The target is a ferrous iron transporter FeoA-like domain-containing protein from an unclassified Helicobacter.

Target sequence: MTLVDMKQNKTYKIHKILTDDNVLRERLVALGICEGTEANLLQKSIDKATIAILANNSRIALRATEAREVSVEEIA

Starting minibinder sequence: GFSLKVIKVEGDNVYLEINGKEKKVSLKEFIPVEKLSDTEYIVLYLSDEVFADFIYDKKKKTLTLLRYQPEN

This is the structural model for those sequences.
Amino acid sequence: MTLVDMKQNKTYKIHKILTDDNVLRERLVALGICEGTEANLLQKSIDKATIAILANNSRIALRATEAREVSVEEIA
Amino acid sequence: GFSLKVIKVEGDNVYLEINGKEKKVSLKEFIPVEKLSDTEYIVLYLSDEVFADFIYDKKKKTLTLLRYQPEN
């Protein structure tokens, strides 16, 4: 399960960053996306190419290609 | 239905028309999604009314609507 699979009104915990691309990994960490961070879905675009989430009290927007590189675990 | 268009951009002020009503927002409220070039970025505007993506050209000071949807 990754950020692309998140549903409204559910709380998730970020498990790990799956990519070996260091540029993408550093971008995700700089946005506050790291293991143990709680995240909620804000909205997905209709074409599902863009995903907005709330993590660390910040609104974060990612392309689906980036978001599928972040594994999550539903906790509520 | 639902409508959105860009009226104008003046400095950091963005003037949108949402369902026929003008709304002034700060460019700082737009969330960077992707850098396309030295001057162009895909940015997201998300409010209680709308989810919308734009291309922002910082050299031309233009905001071009790509897609939008009502916020549920």
């Amino acid at each position: 399960m990754t950020l692309v699979d998140m549903k409204q009104n559910k709380t998730y915990k970020i498990h790990k960053i799956l990519t070996d691309d260091n540029v993408l990994r550093e971008r995700l960490v700089a946005l506050g996306i790291c293991e143990g961070t709680e995240a909620n879905l804000l909205q997905k675009s209709i074409d599902k190419a863009t995903i907005a989430i709330l993590a660390n009290n910040s609104r974060i927007a990612l392309r689906a290609t980036e978001a599928r590189e972040v594994s999550v675990e539903e906790i509520a | 239905g639902f409508s959105l268009k860009v009226i104008k951009v003046e400095g950091d002020n963005v003037y949108l028309e949402i369902n026929g009503k003008e709304k002034k927002v700060s460019l700082k409220e737009f969330i960077p999604v992707e850098k396309l070039s030295d001057t162009e970025y895909i940015v997201l505007y998300l409010s209680d009314e709308v989810f919308a993506d734009f291309i922002y050209d910082k050299k031309k000071k233009t905001l071009t609507l790509l897609r939008y949807q009502p916020e549920n």

All structures and effects on binding described here are computed predictions, not experimental measurements.

## Variant 1: positions 44 and 71

The binder gets serine in place of Leu44 and histidine in place of Glu71. Leu44 only grazes the target's Ala52 and Ala61, and Glu71 its Leu42 and Gln43. The pair is predicted to weaken binding relative to the starting design. No reliable bound structure emerges, and the slight original contacts do not show which mutation is responsible.

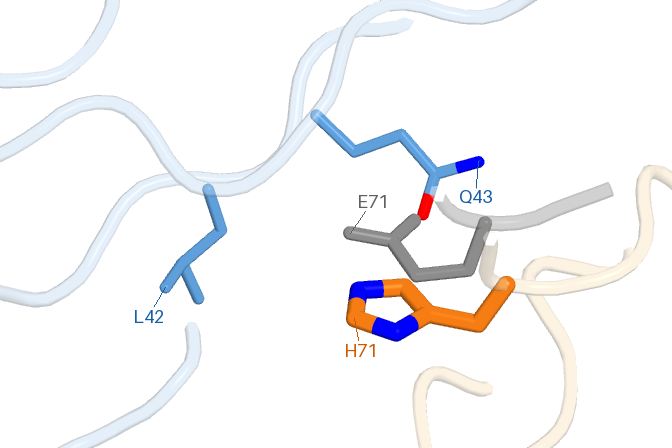
Histidine in place of Glu71, with the old side chain gray, the new one orange and target residues Leu42 and Gln43 blue. These views use one predicted model apiece and draw its polar contacts as dashes; a bond that most other predictions lack is treated as absent in the text.

## Variant 2: positions 51 and 67

Glutamine goes in place of both Phe51 and Arg67. Phe51 lies against the target's Gln43, Lys44, Ser45 and Thr50, while Arg67 hydrogen-bonds to Ser45 and Thr50 and forms a salt bridge with Asp47. This variant is expected to be a weaker binder, and its placement is uncertain. Losing either the aromatic ring or the charge could contribute.

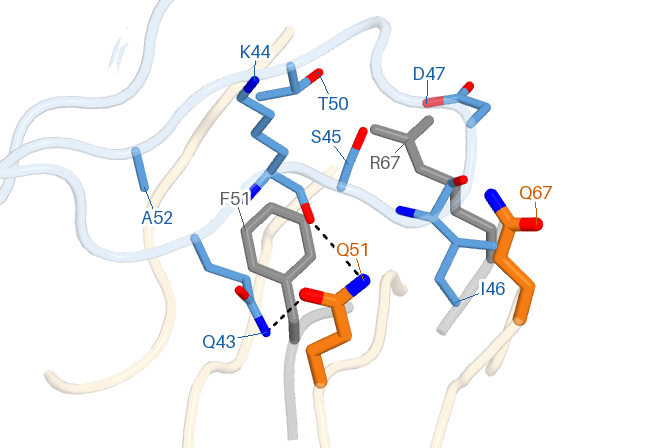
Glutamine in place of Phe51 and Arg67, beside target residues Gln43 to Asp47, Thr50 and Ala52.

## Variant 3: position 69

Next is arginine in place of Gln69, which hydrogen-bonds to the target backbone at Lys44 and Ile46 and rests against Ser45 and Ile46. The mutation is predicted to impair binding. There is no dependable model of the complex, but the longer, charged arginine probably cannot reproduce the amide's fit to that backbone.

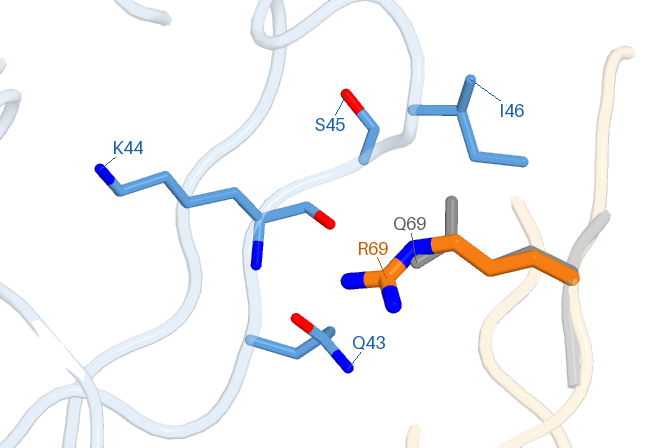
Arginine in place of Gln69, overlaid on the earlier pose with target residues Gln43 to Ile46.

## Variant 4: positions 44 and 67

This variant has isoleucine in place of Leu44, which skims the target's Ala52 and Ala61, and glutamine in place of Arg67, the partner of its Ser45, Asp47 and Thr50. Weaker binding is predicted. The new contacts are uncertain, and the effects of the two mutations cannot be separated here.

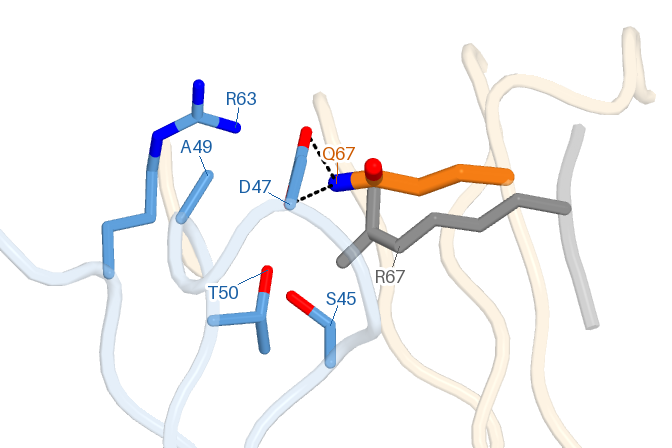
Glutamine in place of Arg67, near target residues Ser45, Asp47, Thr50 and Arg63.

## Variant 5: position 46

Isoleucine goes in place of Leu46, a strand residue that sits against the target's Leu42 and Arg59 and makes a backbone hydrogen bond to Arg59. The result is expected to be a weaker binder, with no well-defined pose. Both side chains are hydrophobic and equal in size, so branching next to the backbone may be the problem.

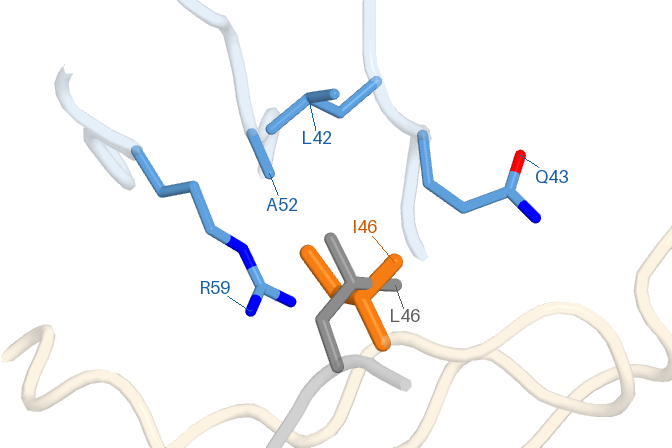
Isoleucine in place of Leu46, with target residues Leu42, Gln43, Ala52 and Arg59.

## Variant 6: position 31

Here the mutation is valine in place of Ile31, which leans on Arg59 and Ala61 in a target strand. It is predicted to weaken binding. The binder cannot be placed reliably, though valine, one carbon smaller, plausibly covers that strand less well.

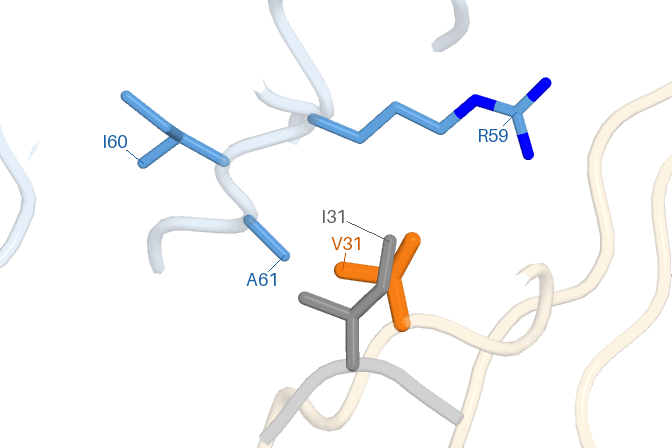
Valine in place of Ile31, with target residues Arg59, Ile60 and Ala61.

## Variant 7: positions 41 and 46

Phenylalanine in place of Tyr41 accompanies isoleucine in place of Leu46. Tyr41 has no consistent target contact, whereas Leu46 meets the target's Leu42 and Arg59. Together they are predicted to impair binding, and the pose is unresolved. Isoleucine was unfavorable alone, so it may account for this too.

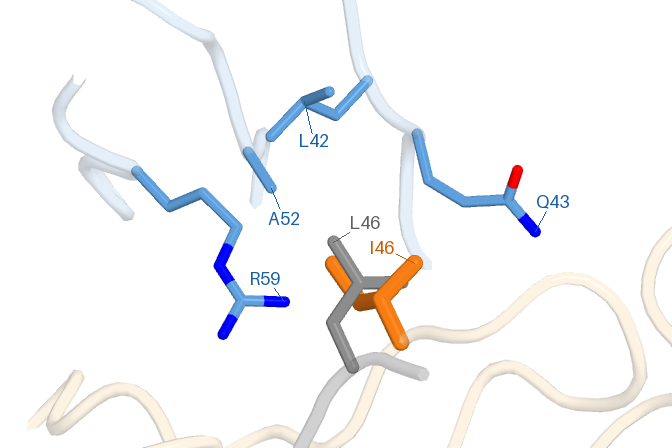
Isoleucine in place of Leu46, beside target residues Leu42, Gln43, Ala52 and Arg59.

## Variant 8: position 67

Glutamine in place of Arg67 now comes alone, changing the residue that contacts the target's Ser45, Asp47 and Thr50. A weaker binder is expected. No trustworthy pose is available, but a neutral amide cannot form the salt bridge to Asp47, which may contribute.

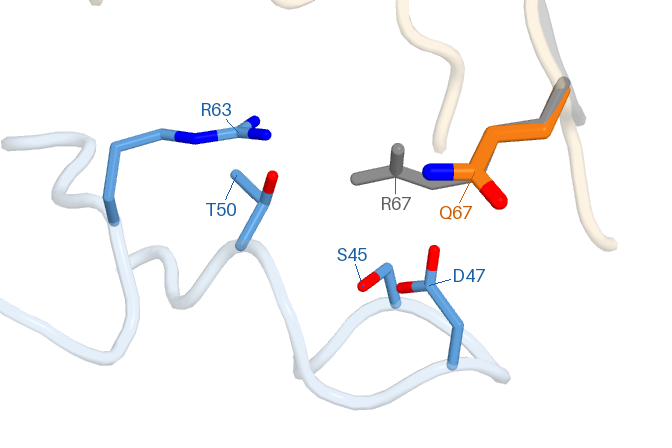
Glutamine in place of Arg67, overlaid on the earlier pose with target residues Ser45, Asp47, Thr50 and Arg63.

## Variant 9: positions 60 and 67

Threonine in place of Lys60, a loop residue with no lasting target contact, joins glutamine in place of Arg67, the partner of the target's Asp47. Predicted binding is about unchanged, and the starting design remains the best design so far.

Gln67 only brushes Asp47, while the binder's Glu34 now packs against the target's Arg63. Arg67 sat close to that positive residue, so relief of repulsion might offset the lost bonds. The contacts do not explain why this variant fares better than glutamine alone.

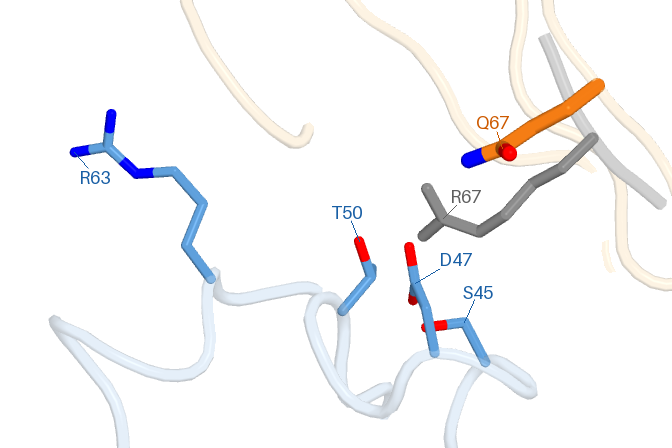
Glutamine in place of Arg67, with target residues Ser45, Asp47, Thr50 and Arg63.

## Variant 10: positions 33 and 51

The mutations are aspartate in place of Val33 and threonine in place of Phe51. Val33 makes a backbone hydrogen bond to the target's Arg27 and nestles against Thr50 and Arg63, while Phe51 covers Gln43 to Ser45 and Thr50. The combination is predicted to weaken binding and yields no clear pose. Both mutations remove hydrophobic surface, so either could be at fault.

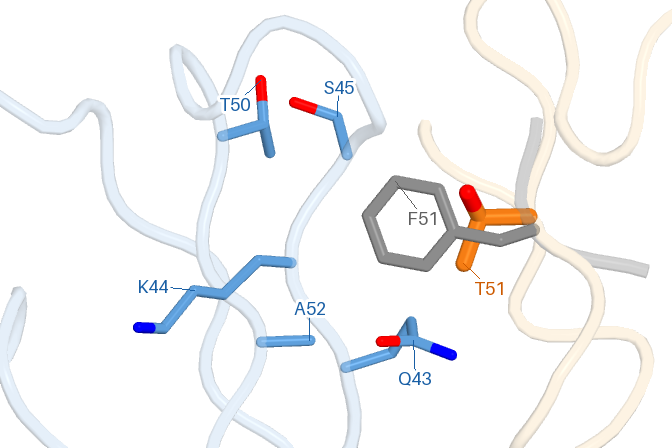
Threonine in place of Phe51, overlaid on the earlier pose with target residues Gln43 to Ser45, Thr50 and Ala52.

## Variant 11: positions 42 and 53

Valine goes in place of Ile42, which lightly touches the target's Arg63, and glutamate in place of Asp53, which just reaches its Thr50. This is predicted to improve binding greatly, and both mutations carry forward in the best design so far.

Val42 remains marginal, but Glu53 packs against Thr50, hydrogen-bonds to it and forms a salt bridge with Arg63. The extra methylene probably brings the carboxylate within reach of the arginine, although this variant alone cannot divide the credit.

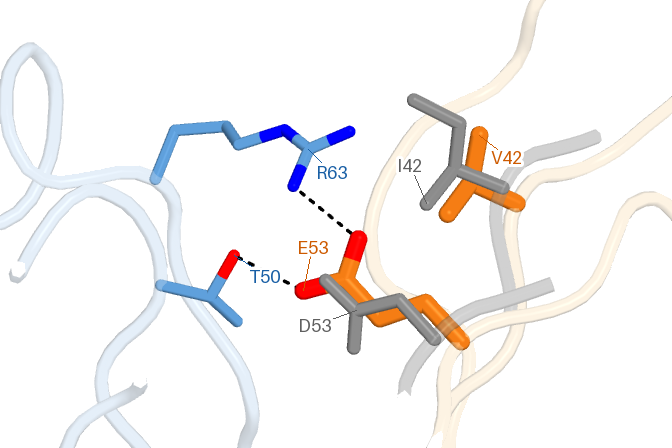
Glutamate in place of Asp53 and valine in place of Ile42, with target residues Thr50 and Arg63.

## Variant 12: position 69

This variant has valine in place of Gln69, which now lies against the target's Ser45 and Ile46 and hydrogen-bonds to the Ile46 backbone. It is expected to be a much weaker binder than the best design so far.

The binder shifts, and Val69 meets the target's Leu31 instead. The binder's Ile31 loses contact with Arg59 and Ile60, and Val33 loses its backbone bond to Arg27. Valine's side chain cannot hydrogen-bond, so the glutamine likely helps hold the whole binder in register.

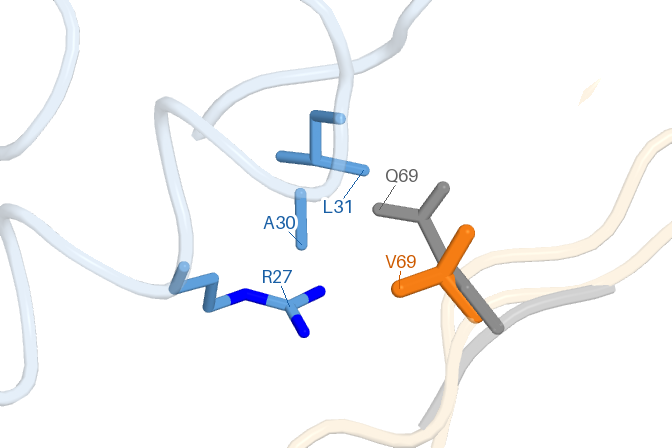
Valine in place of Gln69, with the old binder overlaid on the new pose near target residues Arg27, Ala30 and Leu31.

## Variant 13: positions 31 and 42

Proline in place of Ile31 is paired with arginine in place of Val42. Ile31 covers the target's Arg59, Ile60 and Ala61, and Val42 grazes Arg63. The pair is predicted to impair binding severely, leaving no credible pose. Proline may distort the binder's strand, and arginine may repel Arg63, but neither is tested alone.

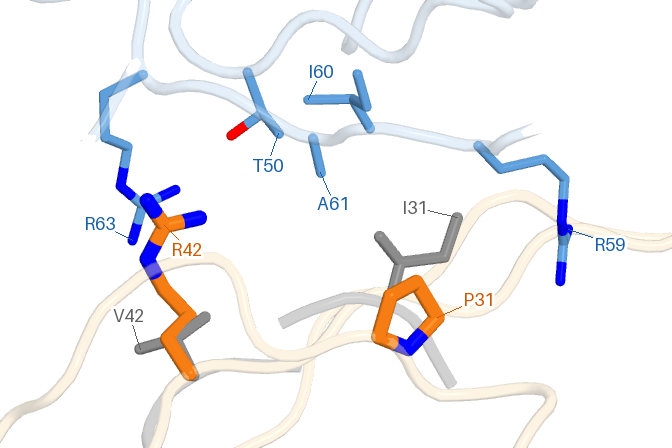
Proline in place of Ile31 and arginine in place of Val42, overlaid on the earlier pose with target residues Thr50, Arg59 to Ala61 and Arg63.

## Variant 14: position 71

Threonine goes in place of Glu71, a loop residue that rests on the target's Gln43 and hydrogen-bonds to it. The mutation is predicted to strengthen binding and is kept in the best design so far.

Thr71 itself hardly contacts Gln43, but its neighbors Pro70 and Asn72 gain backbone hydrogen bonds to it, while the binder's Phe51 loses contact with Thr50. The smaller side chain may let the binder's tail settle against Gln43 through its main chain.

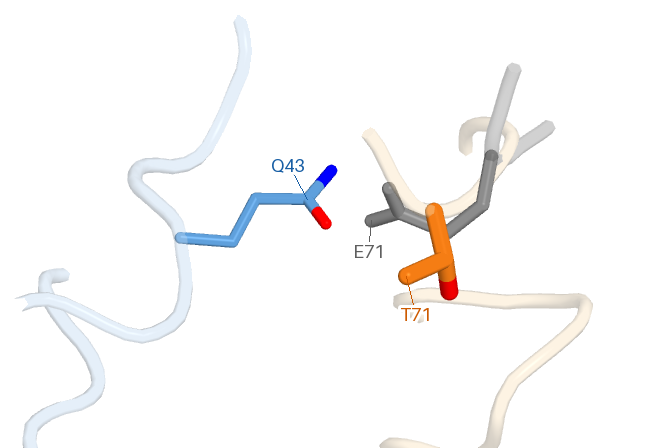
Threonine in place of Glu71, with target residue Gln43.

## Variant 15: position 51

Next comes histidine in place of Phe51, whose ring lies over the target's Gln43, Lys44 and Ser45. A far weaker binder is expected, and its position is uncertain. Histidine is aromatic but smaller and more polar, which suggests that this patch needs a broad nonpolar face.

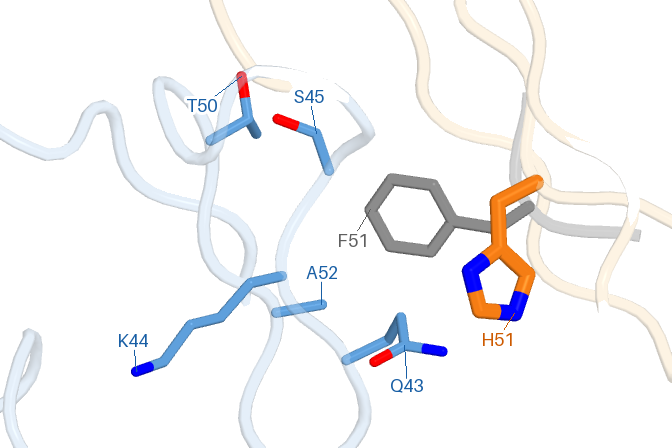
Histidine in place of Phe51, with target residues Gln43 to Ser45, Thr50 and Ala52.

## Variant 16: position 53

Aspartate goes back in place of Glu53, which bonds to the target's Thr50 and Arg63. This is predicted to weaken binding sharply. Asp53 keeps the packing and hydrogen bond with Thr50 but lacks the Arg63 salt bridge, and added packing by the binder's Glu34, Leu44 and Arg67 does not compensate. Since Val42 is still present, this points to glutamate's reach as the main source of the gain in variant 11.

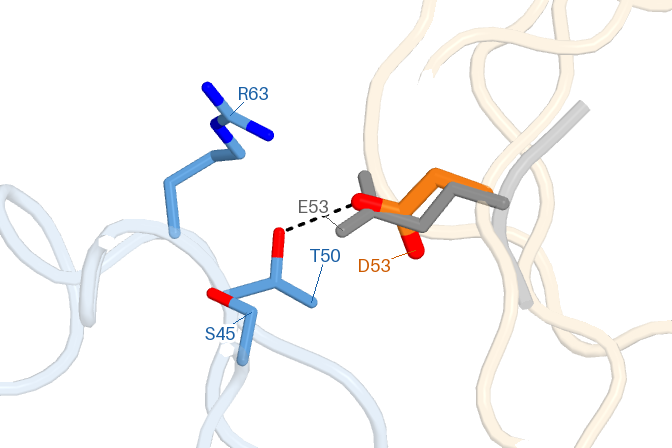
Aspartate in place of Glu53, with target residues Ser45, Thr50 and Arg63.

## Variant 17: position 46

Valine goes in place of Leu46, which contacts the target's Leu42 and makes a backbone hydrogen bond to Arg59. The mutation is predicted to impair binding greatly. Val46 keeps the backbone bond but no longer packs against Leu42, and the binder's Pro70 and Asn72 lose their bonds to Gln43. As with isoleucine, a side chain that branches early seems to fit this site poorly.

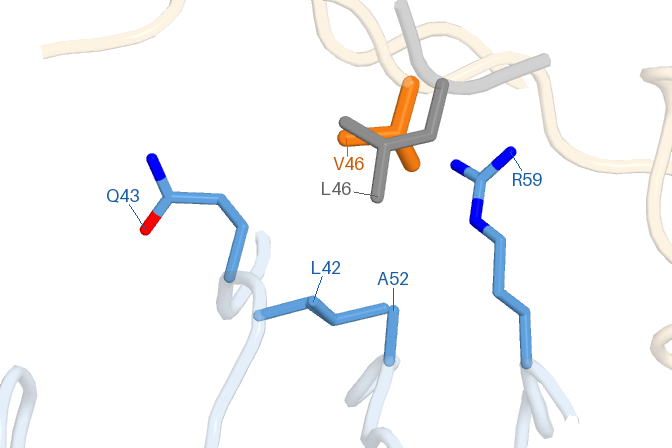
Valine in place of Leu46, with target residues Leu42, Gln43, Ala52 and Arg59.

## What the predictions favor

The best design overall is variant 14, with valine in place of Ile42, glutamate in place of Asp53 and threonine in place of Glu71. It is expected to be a much stronger binder than the starting design, and its interface is modelled with confidence.

Final sequence: GFSLKVIKVEGDNVYLEINGKEKKVSLKEFIPVEKLSDTEYVVLYLSDEVFAEFIYDKKKKTLTLLRYQPTN

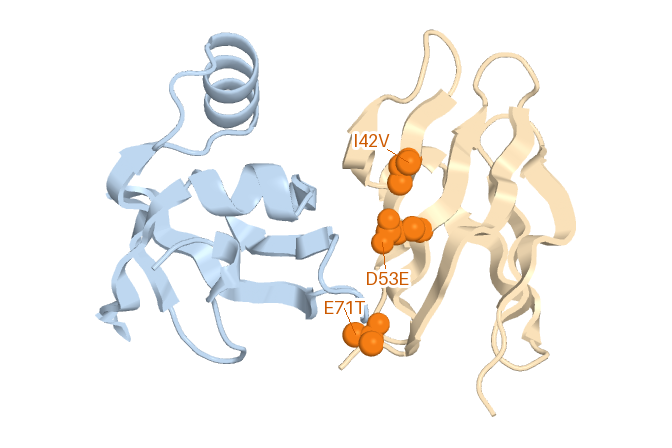
The final complex, with the target pale blue, the binder pale orange and the side chains that differ from the start as orange spheres.

The predictions favor precisely shaped hydrophobic side chains against the target's strands: isoleucine at binder position 31 over Arg59 to Ala61, leucine at 46 on Leu42, and phenylalanine at 51 across Gln43 to Ser45. The binder's Val33 adds packing against Thr50 and Arg63, though it is never varied alone.

Among polar residues, they favor glutamate at 53, long enough to join the binder's Glu34 in pairing with the target's Arg63, and glutamine at 69 to bond to the target backbone. Threonine at 71 appears to let neighboring backbone groups engage Gln43. Arginine at 67, opposite the target's Asp47, is usually preferred, although one variant tolerates its loss.

The models argue against isoleucine or valine at 46, valine at 31, aspartate at 53, smaller polar residues at 51, and arginine or valine at 69. On this target, even a one-carbon difference or a moved branch point can change predicted binding.